One arginine gives this binding site its character. On a patch of the target, serine acetyltransferase from Betaproteobacteria, that is otherwise rich in aromatic and aliphatic side chains, it adds a positive charge.

Target sequence: MDIIRLSSSALDQEGLRHPQWSKFFSPRFTPVLLVRLARYFYLHRWLRIFSPVLTWLNVVIFGIEVTTRCHIGGGLMLPHTVGTVIGSTKIGNNVTIFQGVTLGAKYADLTFDVSQRPTVGDDVMIGAGAKVLGGIHLGDSSTVAANSLVLDSLPDGSLAIGVPAKIKLKI

Starting binder, a 65-residue minibinder: SNPEEIDAMLAAMYRAFKKIVDKGLSRAKRILRKHGLSTKLAEEIYKQGLEPFSMALKDFREDLQ

Predicted structure:
Amino acid sequence: MDIIRLSSSALDQEGLRHPQWSKFFSPRFTPVLLVRLARYFYLHRWLRIFSPVLTWLNVVIFGIEVTTRCHIGGGLMLPHTVGTVIGSTKIGNNVTIFQGVTLGAKYADLTFDVSQRPTVGDDVMIGAGAKVLGGIHLGDSSTVAANSLVLDSLPDGSLAIGVPAKIKLKI
Amino acid sequence: SNPEEIDAMLAAMYRAFKKIVDKGLSRAKRILRKHGLSTKLAEEIYKQGLEPFSMALKDFREDLQ
């Protein structure tokens, strides 16, 4: 993708890009940008030392903690961030994660053991306050209802609801 | 936001970052040369830093859509 290619003349005439850039640094998008920067800085040998600063800023400013060890596909949507911890190893494309969500191990995992951490497929929606714990997989197009405690893998297209969550197939 | 606005913003962010990197590299090279040291490692490190930033912006472009 050639990200630096421009169709510039119409944009210059509008003048809208400069005065309205603050819309792109809103609470809806800035946490996602910090996630992307922190991840790629972490993966780069010489920039890795700056990655914790970016993660720390995300925690302090937006209340969200995202491990740089998690691969996250395109189209990540974080409608609200406060209280969310993303400690999974893989998240697919077009996933939506609300506030107060925990993706992580059931027990303290100081070494980041991949086998004890969740994975998330494509097109998954994780409702506010949900806890997804352990080395489980959320299938593509599954939904986790708000405040649910998910301790077992979800089939594609299913709904997890409750504490502990029960799995319901949905169409 | 339309795709042209997104791409213009991302290009501007890239240019701003690249300007910082180029200035940092220029300063680092001046210091190294003053002390009789090679600048080749600094050039490698600073130039390699542009790729991760570009990749982050590529992913972020998809997040904005």

The arginine is target Arg36. In the starting complex, binder Asp63 forms a salt bridge with it, while Ala56 and Asp59 lie against it. Around it are target Phe29, Val32, Leu33, Leu37 and Tyr40, all met by the binder's helix 2. Helix 1 covers a second region that includes target Trp21 and Phe24. Nothing here is measured: the structures are computed, and every reported effect rests on how a structure prediction model scores the interface. Each candidate is compared with the current lead, the best design so far.

### Candidate 1: F17Q + A56G

The interaction between the target and the F17Q + A56G variant is predicted to suffer badly, and the starting design remains the current lead. In that lead, binder Phe17 on helix 1 meets target Phe41, and Ala56 on helix 2 lies against Arg36 and Leu37. The variant's own contacts cannot be read with confidence. Both substitutions remove nonpolar surface, which may contribute, but their effects cannot be separated.

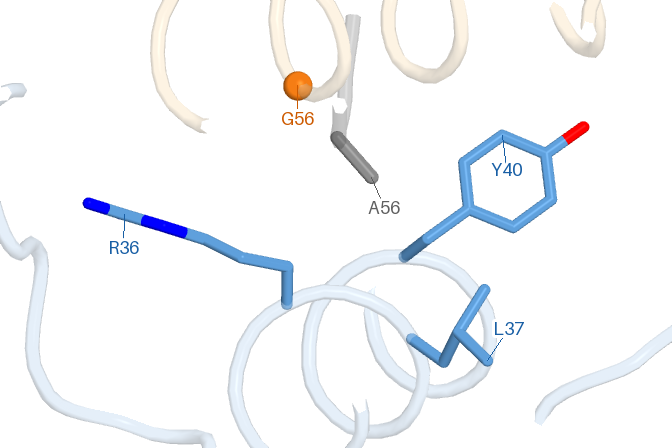
Close-up of A56G beside target Arg36, Leu37 and Tyr40, with the old side chain gray, the new one orange and the target's residues blue. Throughout, dashed lines are the polar contacts of just the one model drawn; only those that persist from model to model count as bonds in the text.

### Candidate 2: A8N + D59N

For A8N + D59N, the model expects binding to fall sharply; the lead stands. Ala8 only grazes target Leu6, Leu11 and Arg17. Asp59 does more, touching Arg36 and Tyr40 and hydrogen-bonding to Tyr40. The model gives no reliable placement for either asparagine. Losing a negative charge beside Arg36 is a plausible cause, though A8N may share the blame.

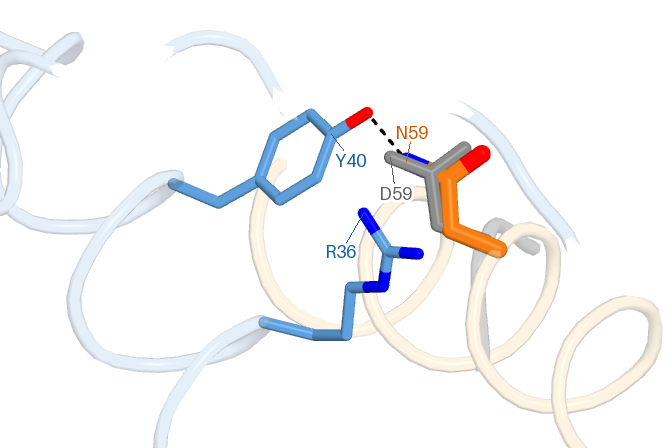
Close-up of D59N with target Arg36 and Tyr40.

### Candidate 3: E5W + L10W

Predicted binding strength for the E5W + L10W variant seems far lower than for the current lead, which is kept. Before the change, Glu5 lies against target Arg17 and Leu10 against target Ile3, both from helix 1. Neither tryptophan settles into a trustworthy position. The pair exchanges an acid near an arginine, and a mid-sized aliphatic group, for two bulky aromatics; either could be responsible.

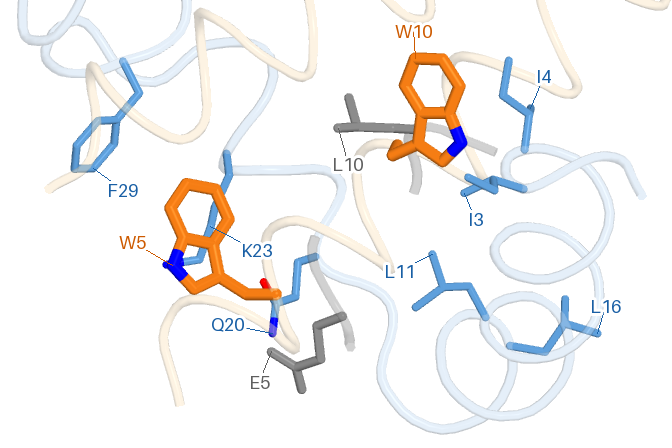
Close-up of E5W and L10W near target Ile3, Ile4, Leu11, Leu16, Gln20, Lys23 and Phe29.

### Candidate 4: P3D + E4A

P3D + E4A appears inconsequential for predicted binding, and the lead is unchanged. Both positions sit at the start of helix 1, and neither holds a lasting contact with the target before or after substitution. That probably explains the small effect. The contact between binder Phe17 and target Phe41 disappears, with no clear predicted penalty.

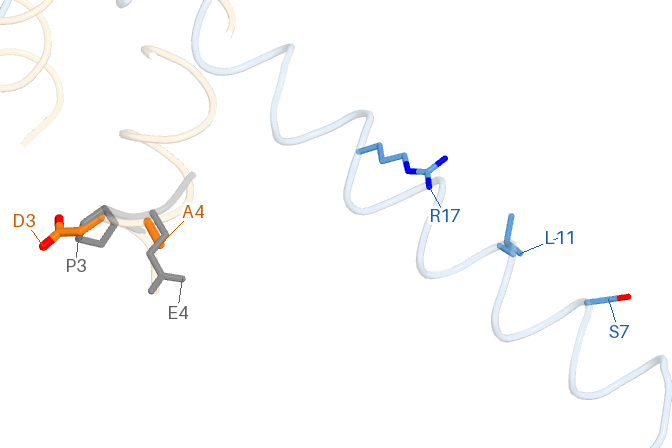
Close-up of P3D and E4A with target Ser7, Leu11 and Arg17.

### Candidate 5: L10Y

Predicted affinity for the target after L10Y: much reduced, so the lead stays. This single substitution costs residue 10 its contact with target Ile3. Met9 and Met13 both gain Trp21, but Tyr14 loses Ile4 and Phe17 loses Phe41. The larger, more polar tyrosine probably suits the aliphatic Ile3 less well than leucine does.

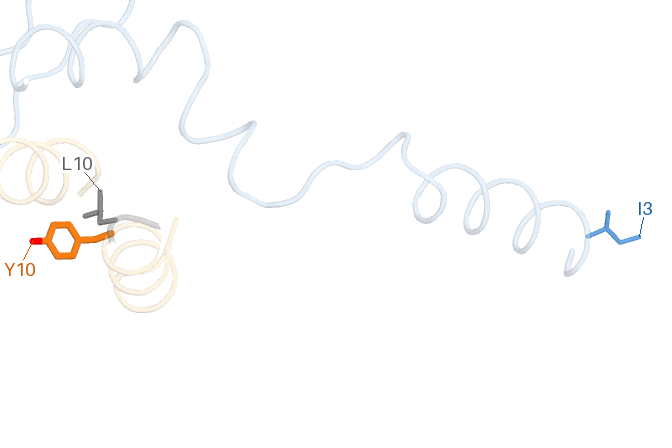
Close-up of L10Y beside target Ile3.

### Candidate 6: G49L + F60W

Probably, G49L + F60W leaves the binder binding the target more tightly, and this design becomes the current lead. On helix 2, Gly49 merely grazes target Leu47, whereas Leu49 rests firmly against it. Phe60 already covers Phe29, Val32 and Leu33; Trp60 keeps these, adds Phe24 and Phe25, and its side chain hydrogen-bonds to the backbone of Phe29. The binder also shifts: Glu5 reaches Trp21 and Phe24, and Met9 reaches Trp21, while Met13 leaves Leu33, Tyr14 leaves Ile4 and Phe17 leaves Phe41. Added nonpolar surface may help at both positions, but the gain belongs to the pair.

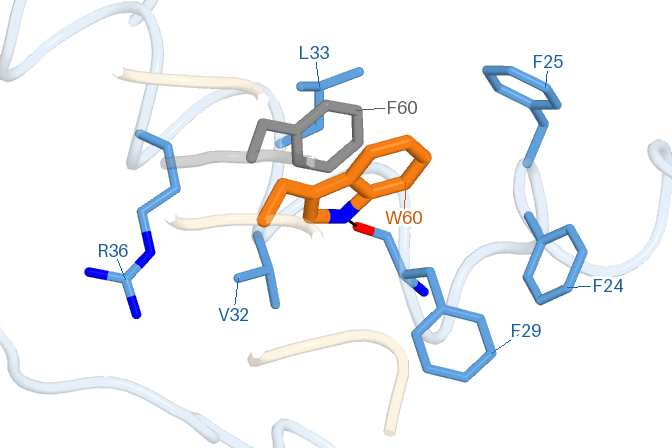
Close-up of F60W among target Phe24, Phe25, Phe29, Val32, Leu33 and Arg36.

### Candidate 7: R15Y + A16R

The interaction between the target and the R15Y + A16R variant is predicted to suffer greatly, and the lead is retained. Arg15 forms a salt bridge with target Glu14, and Ala16 touches the same residue. Tyr15 has no steady contact, and Arg16 only brushes Leu16. As the pose moves, Glu5 loses Trp21 and Phe24, and Met9 trades Trp21 for Lys23; Pro3 gains Phe29 and Leu10 gains Phe24. Losing the charge pairing with Glu14 may matter, but the shift and the double change leave this uncertain.

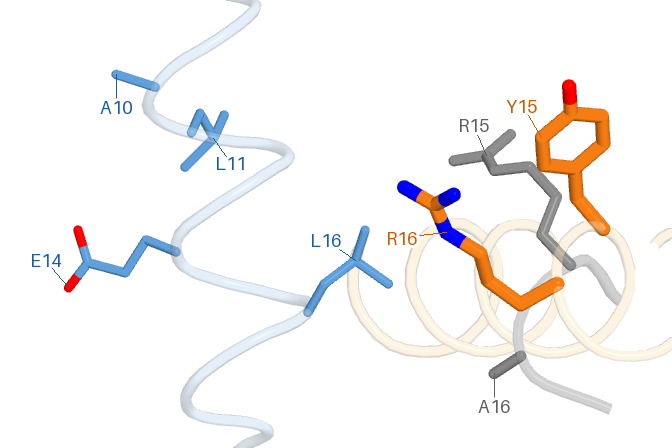
Close-up of R15Y and A16R with target Ala10, Leu11, Glu14 and Leu16.

### Candidate 8: A16I + W60L

For A16I + W60L, the model expects binding to fall steeply; the lead does not change. Ile16 loses Ala16's contact with target Glu14. Leu60 keeps Val32 and Leu33 but gives up Phe24, Phe25, Phe29 and the hydrogen bond to the Phe29 backbone. In a shifted pose, Ala11 gains Ser7 and Tyr14 gains Ile4, while Glu5 loses Trp21, Ile6 loses Phe24 and Met9 loses Phe25. The smaller, non-aromatic side chain at 60 probably contributes, although A16I is not excluded.

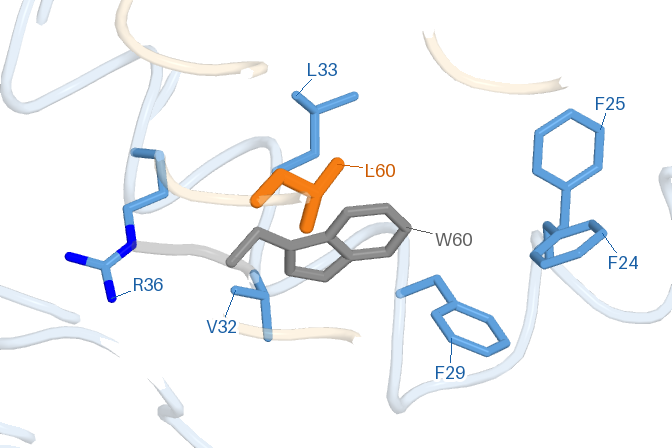
Close-up of W60L among target Phe24, Phe25, Phe29, Val32, Leu33 and Arg36.

### Candidate 9: P52R

Predicted binding strength for the P52R variant seems higher than for the current lead, and P52R is carried forward. Pro52, on helix 2, touches target Tyr40, Phe41, His44 and Leu47. Arg52 keeps all four, and its side chain adds a hydrogen bond to the backbone of Tyr40. Nearby, Gln48 gains His44 and Leu49 gains Phe41. The added polar contact, made without losing the existing ones, likely helps.

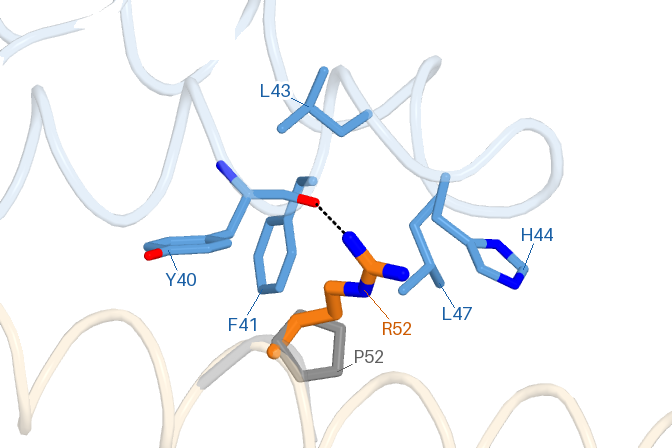
Close-up of P52R with target Tyr40, Phe41, Leu43, His44 and Leu47.

### Candidate 10: I45Q + A56K

I45Q + A56K appears strongly detrimental to predicted binding, leaving the lead in place. Ile45 lies against target Trp46, and Ala56 against Arg36 and Leu37. The model is too unsure of the new complex to show what replaces these contacts. Lysine would bring positive charge towards Arg36, and glutamine is more polar than the isoleucine facing Trp46; either may contribute.

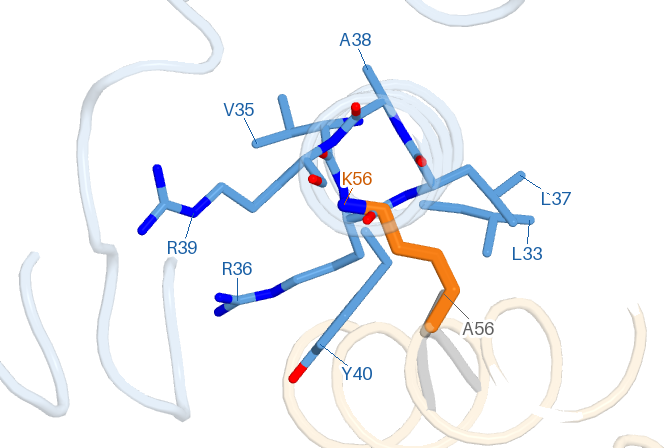
Close-up of A56K, laid onto the earlier design's pose, with target Leu33, Val35, Arg36, Leu37, Ala38, Arg39 and Tyr40.

### Candidate 11: R52Q + E62V

Predicted affinity for the target after R52Q + E62V: much reduced, and the lead holds. Arg52 contacts Tyr40, Phe41, His44 and Leu47 and hydrogen-bonds to the Tyr40 backbone; Glu62 lies against target Gly74. The positions of Gln52 and Val62 are not reliably predicted. The earlier contacts do not explain why the drop is so large, or which substitution causes it.

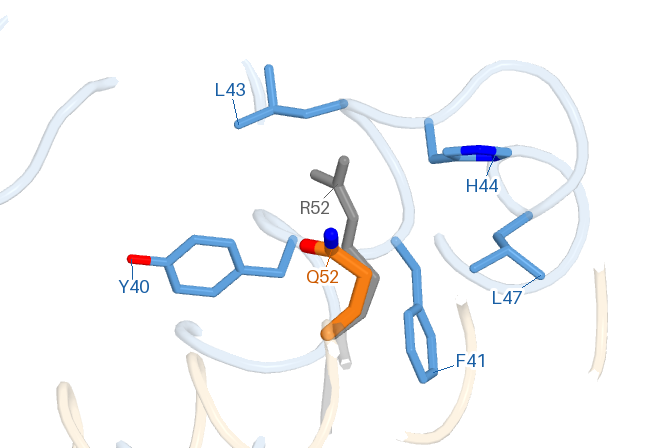
Close-up of R52Q, laid onto the earlier design's pose, with target Tyr40, Phe41, Leu43, His44 and Leu47.

### Candidate 12: Q48N + A56L

Probably, Q48N + A56L leaves the binder binding the target less tightly, so the lead is kept. Locally little seems wrong: Asn48 hydrogen-bonds to target His44, which Gln48 had packed against, and Leu56 keeps Arg36 and Leu37 while adding Tyr40. Phe17 gains Tyr40, and Leu49 gains His44 and a hydrogen bond from its own backbone to Tyr40. Elsewhere, Glu5 loses Trp21, Met13 loses Phe25 and Leu41 loses Trp46. Those distant losses may outweigh the local gains.

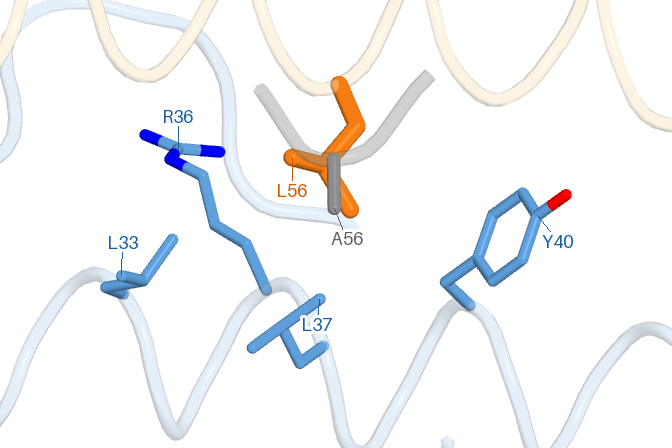
Close-up of A56L with target Leu33, Arg36, Leu37 and Tyr40.

### Candidate 13: R52A + D59E

The interaction between the target and the R52A + D59E variant is predicted to benefit, and this design becomes the current lead. Ala52 still touches Tyr40, Phe41 and His44 but gives up Leu47 and the hydrogen bond to the Tyr40 backbone. Glu59 retains Asp59's contacts with Arg36 and Tyr40, including the hydrogen bond to Tyr40, and adds a salt bridge with Arg36. Gln48 now packs on Trp46 and hydrogen-bonds to its backbone, while Glu51 hydrogen-bonds to His44. The new charge pairing is a likely contributor, though the pair was not separated.

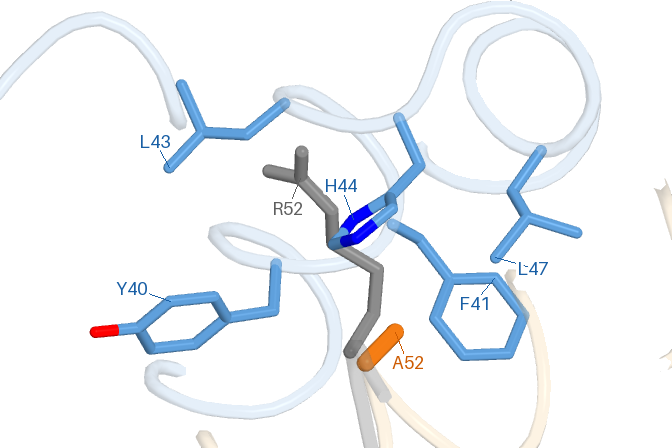
Close-up of R52A with target Tyr40, Phe41, Leu43, His44 and Leu47.

### Candidate 14: N2D + W60L

For N2D + W60L, the model expects binding to fall, and the lead survives. Residue 2 has no steady target contact in either form. Leu60 retains Phe29, Val32 and Leu33 but loses Phe24, Phe25 and the hydrogen bond to the Phe29 backbone. The pose shifts: Met9 gains Lys23 and Met13 gains Phe24 and Phe29, while Ser1 and Ile6 lose Phe24 and Glu5 loses Trp21. The reduced aromatic contact at 60 is the likelier cause.

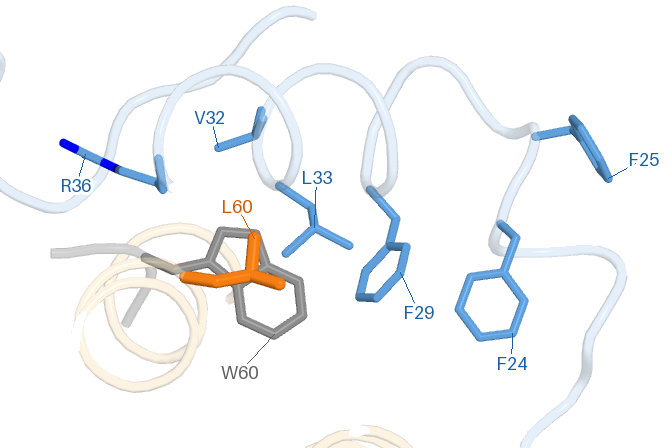
Close-up of W60L, in the design carrying N2D, with target Phe24, Phe25, Phe29, Val32, Leu33 and Arg36.

### Candidate 15: M13W

Predicted binding strength for the M13W variant seems lower than for the current lead, which remains. Trp13 keeps Met13's contact with target Phe25 and adds Leu33. However, Met9 and Trp60 both lose Phe25, and Glu5 loses Trp21. The bulkier side chain may crowd out its neighbors.

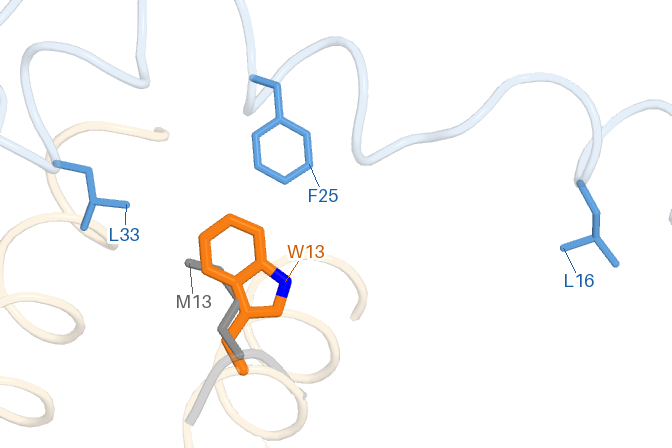
Close-up of M13W with target Leu16, Phe25 and Leu33.

### Candidate 16: A16V + D63N

A16V + D63N appears strongly detrimental to predicted binding; the lead is not replaced. Ala16 lightly touches target Ala10, Leu11, Glu14 and Leu16. Asp63 contacts Val32, forms a salt bridge with Arg36 and hydrogen-bonds to the backbone of Gly75 and Leu76. The altered interface is not resolved with confidence. Neutral asparagine cannot maintain the salt bridge, a probable factor, but A16V may add to the loss.

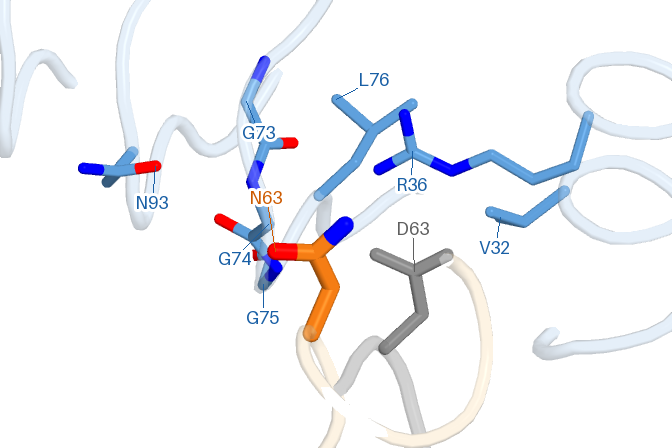
Close-up of D63N, laid onto the earlier design's pose, with target Val32, Arg36, Gly73, Gly74, Gly75, Leu76 and Asn93.

### Candidate 17: I20T + A56S

Predicted affinity for the target after I20T + A56S: essentially unchanged, so the lead stays. Ile20 barely reaches target Ala10, and Thr20 has no steady contact. Ser56 keeps Arg36 and Leu37, and its side chain adds a hydrogen bond to the Arg36 backbone, while Ala52 loses His44. The small change in size at 56 may explain why it is tolerated.

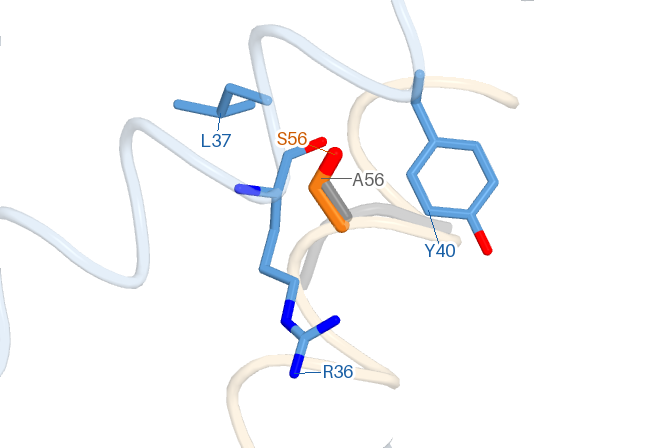
Close-up of A56S with target Arg36, Leu37 and Tyr40.

### Candidate 18: I6F + M13Y

Probably, I6F + M13Y leaves the binder binding the target much less tightly, and the lead is unchanged. Ile6 contacts target Phe24, but Phe6 has no steady contact. Residue 13 exchanges Phe25 for Trp21. In the shifted pose, Ser1 loses Phe24, and Glu5 loses both Trp21 and its salt bridge with Lys23. The larger aromatics may disturb helix 1's fit, but the contributions cannot be divided.

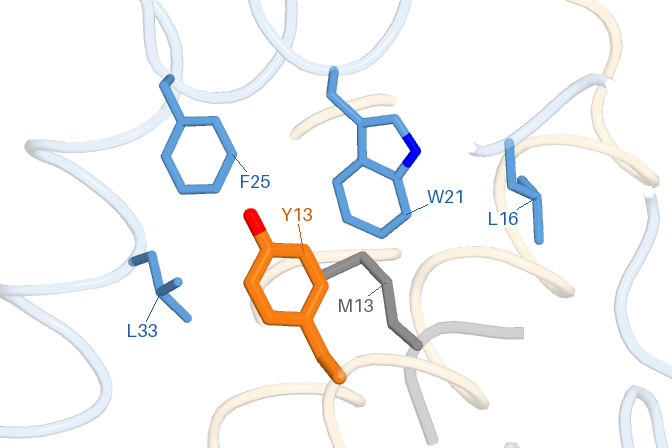
Close-up of M13Y with target Leu16, Trp21, Phe25 and Leu33.

### The best design

The best predicted design is candidate 13, which differs from the start by G49L, P52A, D59E and F60W. Its predicted improvement over the start is large.

Final binder: SNPEEIDAMLAAMYRAFKKIVDKGLSRAKRILRKHGLSTKLAEEIYKQLLEAFSMALKEWREDLQ

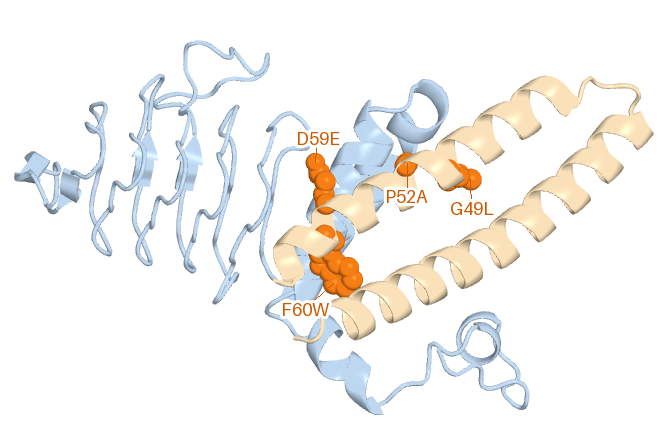
The whole final complex, with the target pale blue, the binder pale orange and the side chains that differ from the start shown as orange spheres.

### What this target wants from a binder

The predictions favor acids on helix 2 facing target Arg36: glutamate at 59 and aspartate at 63. Asparagine at either position appears only in pairs that fare much worse. They also favor a large aromatic at 60, against Phe24, Phe25, Phe29, Val32 and Leu33. Tryptophan arrives in an improving pair, and leucine there accompanies a loss twice.

Near Tyr40, Phe41 and His44, position 52 is more forgiving. Arginine improves on proline by itself, and alanine works alongside Glu59; glutamine appears only in a losing pair. Leucine at 49 offers nonpolar contact to Phe41 and Leu47. At 56, beside Arg36 and Leu37, small alanine or serine is favored, while glycine, lysine and leucine all occur in weaker pairs.

On helix 1, the predictions favor leucine at 10 and methionine at 13, since L10Y and M13W each do worse alone. Keeping isoleucine at 6, arginine at 15 and alanine at 16 is also prudent, though the evidence there comes only from paired substitutions. What to avoid is added bulk on helix 1 and lost negative charge near Arg36.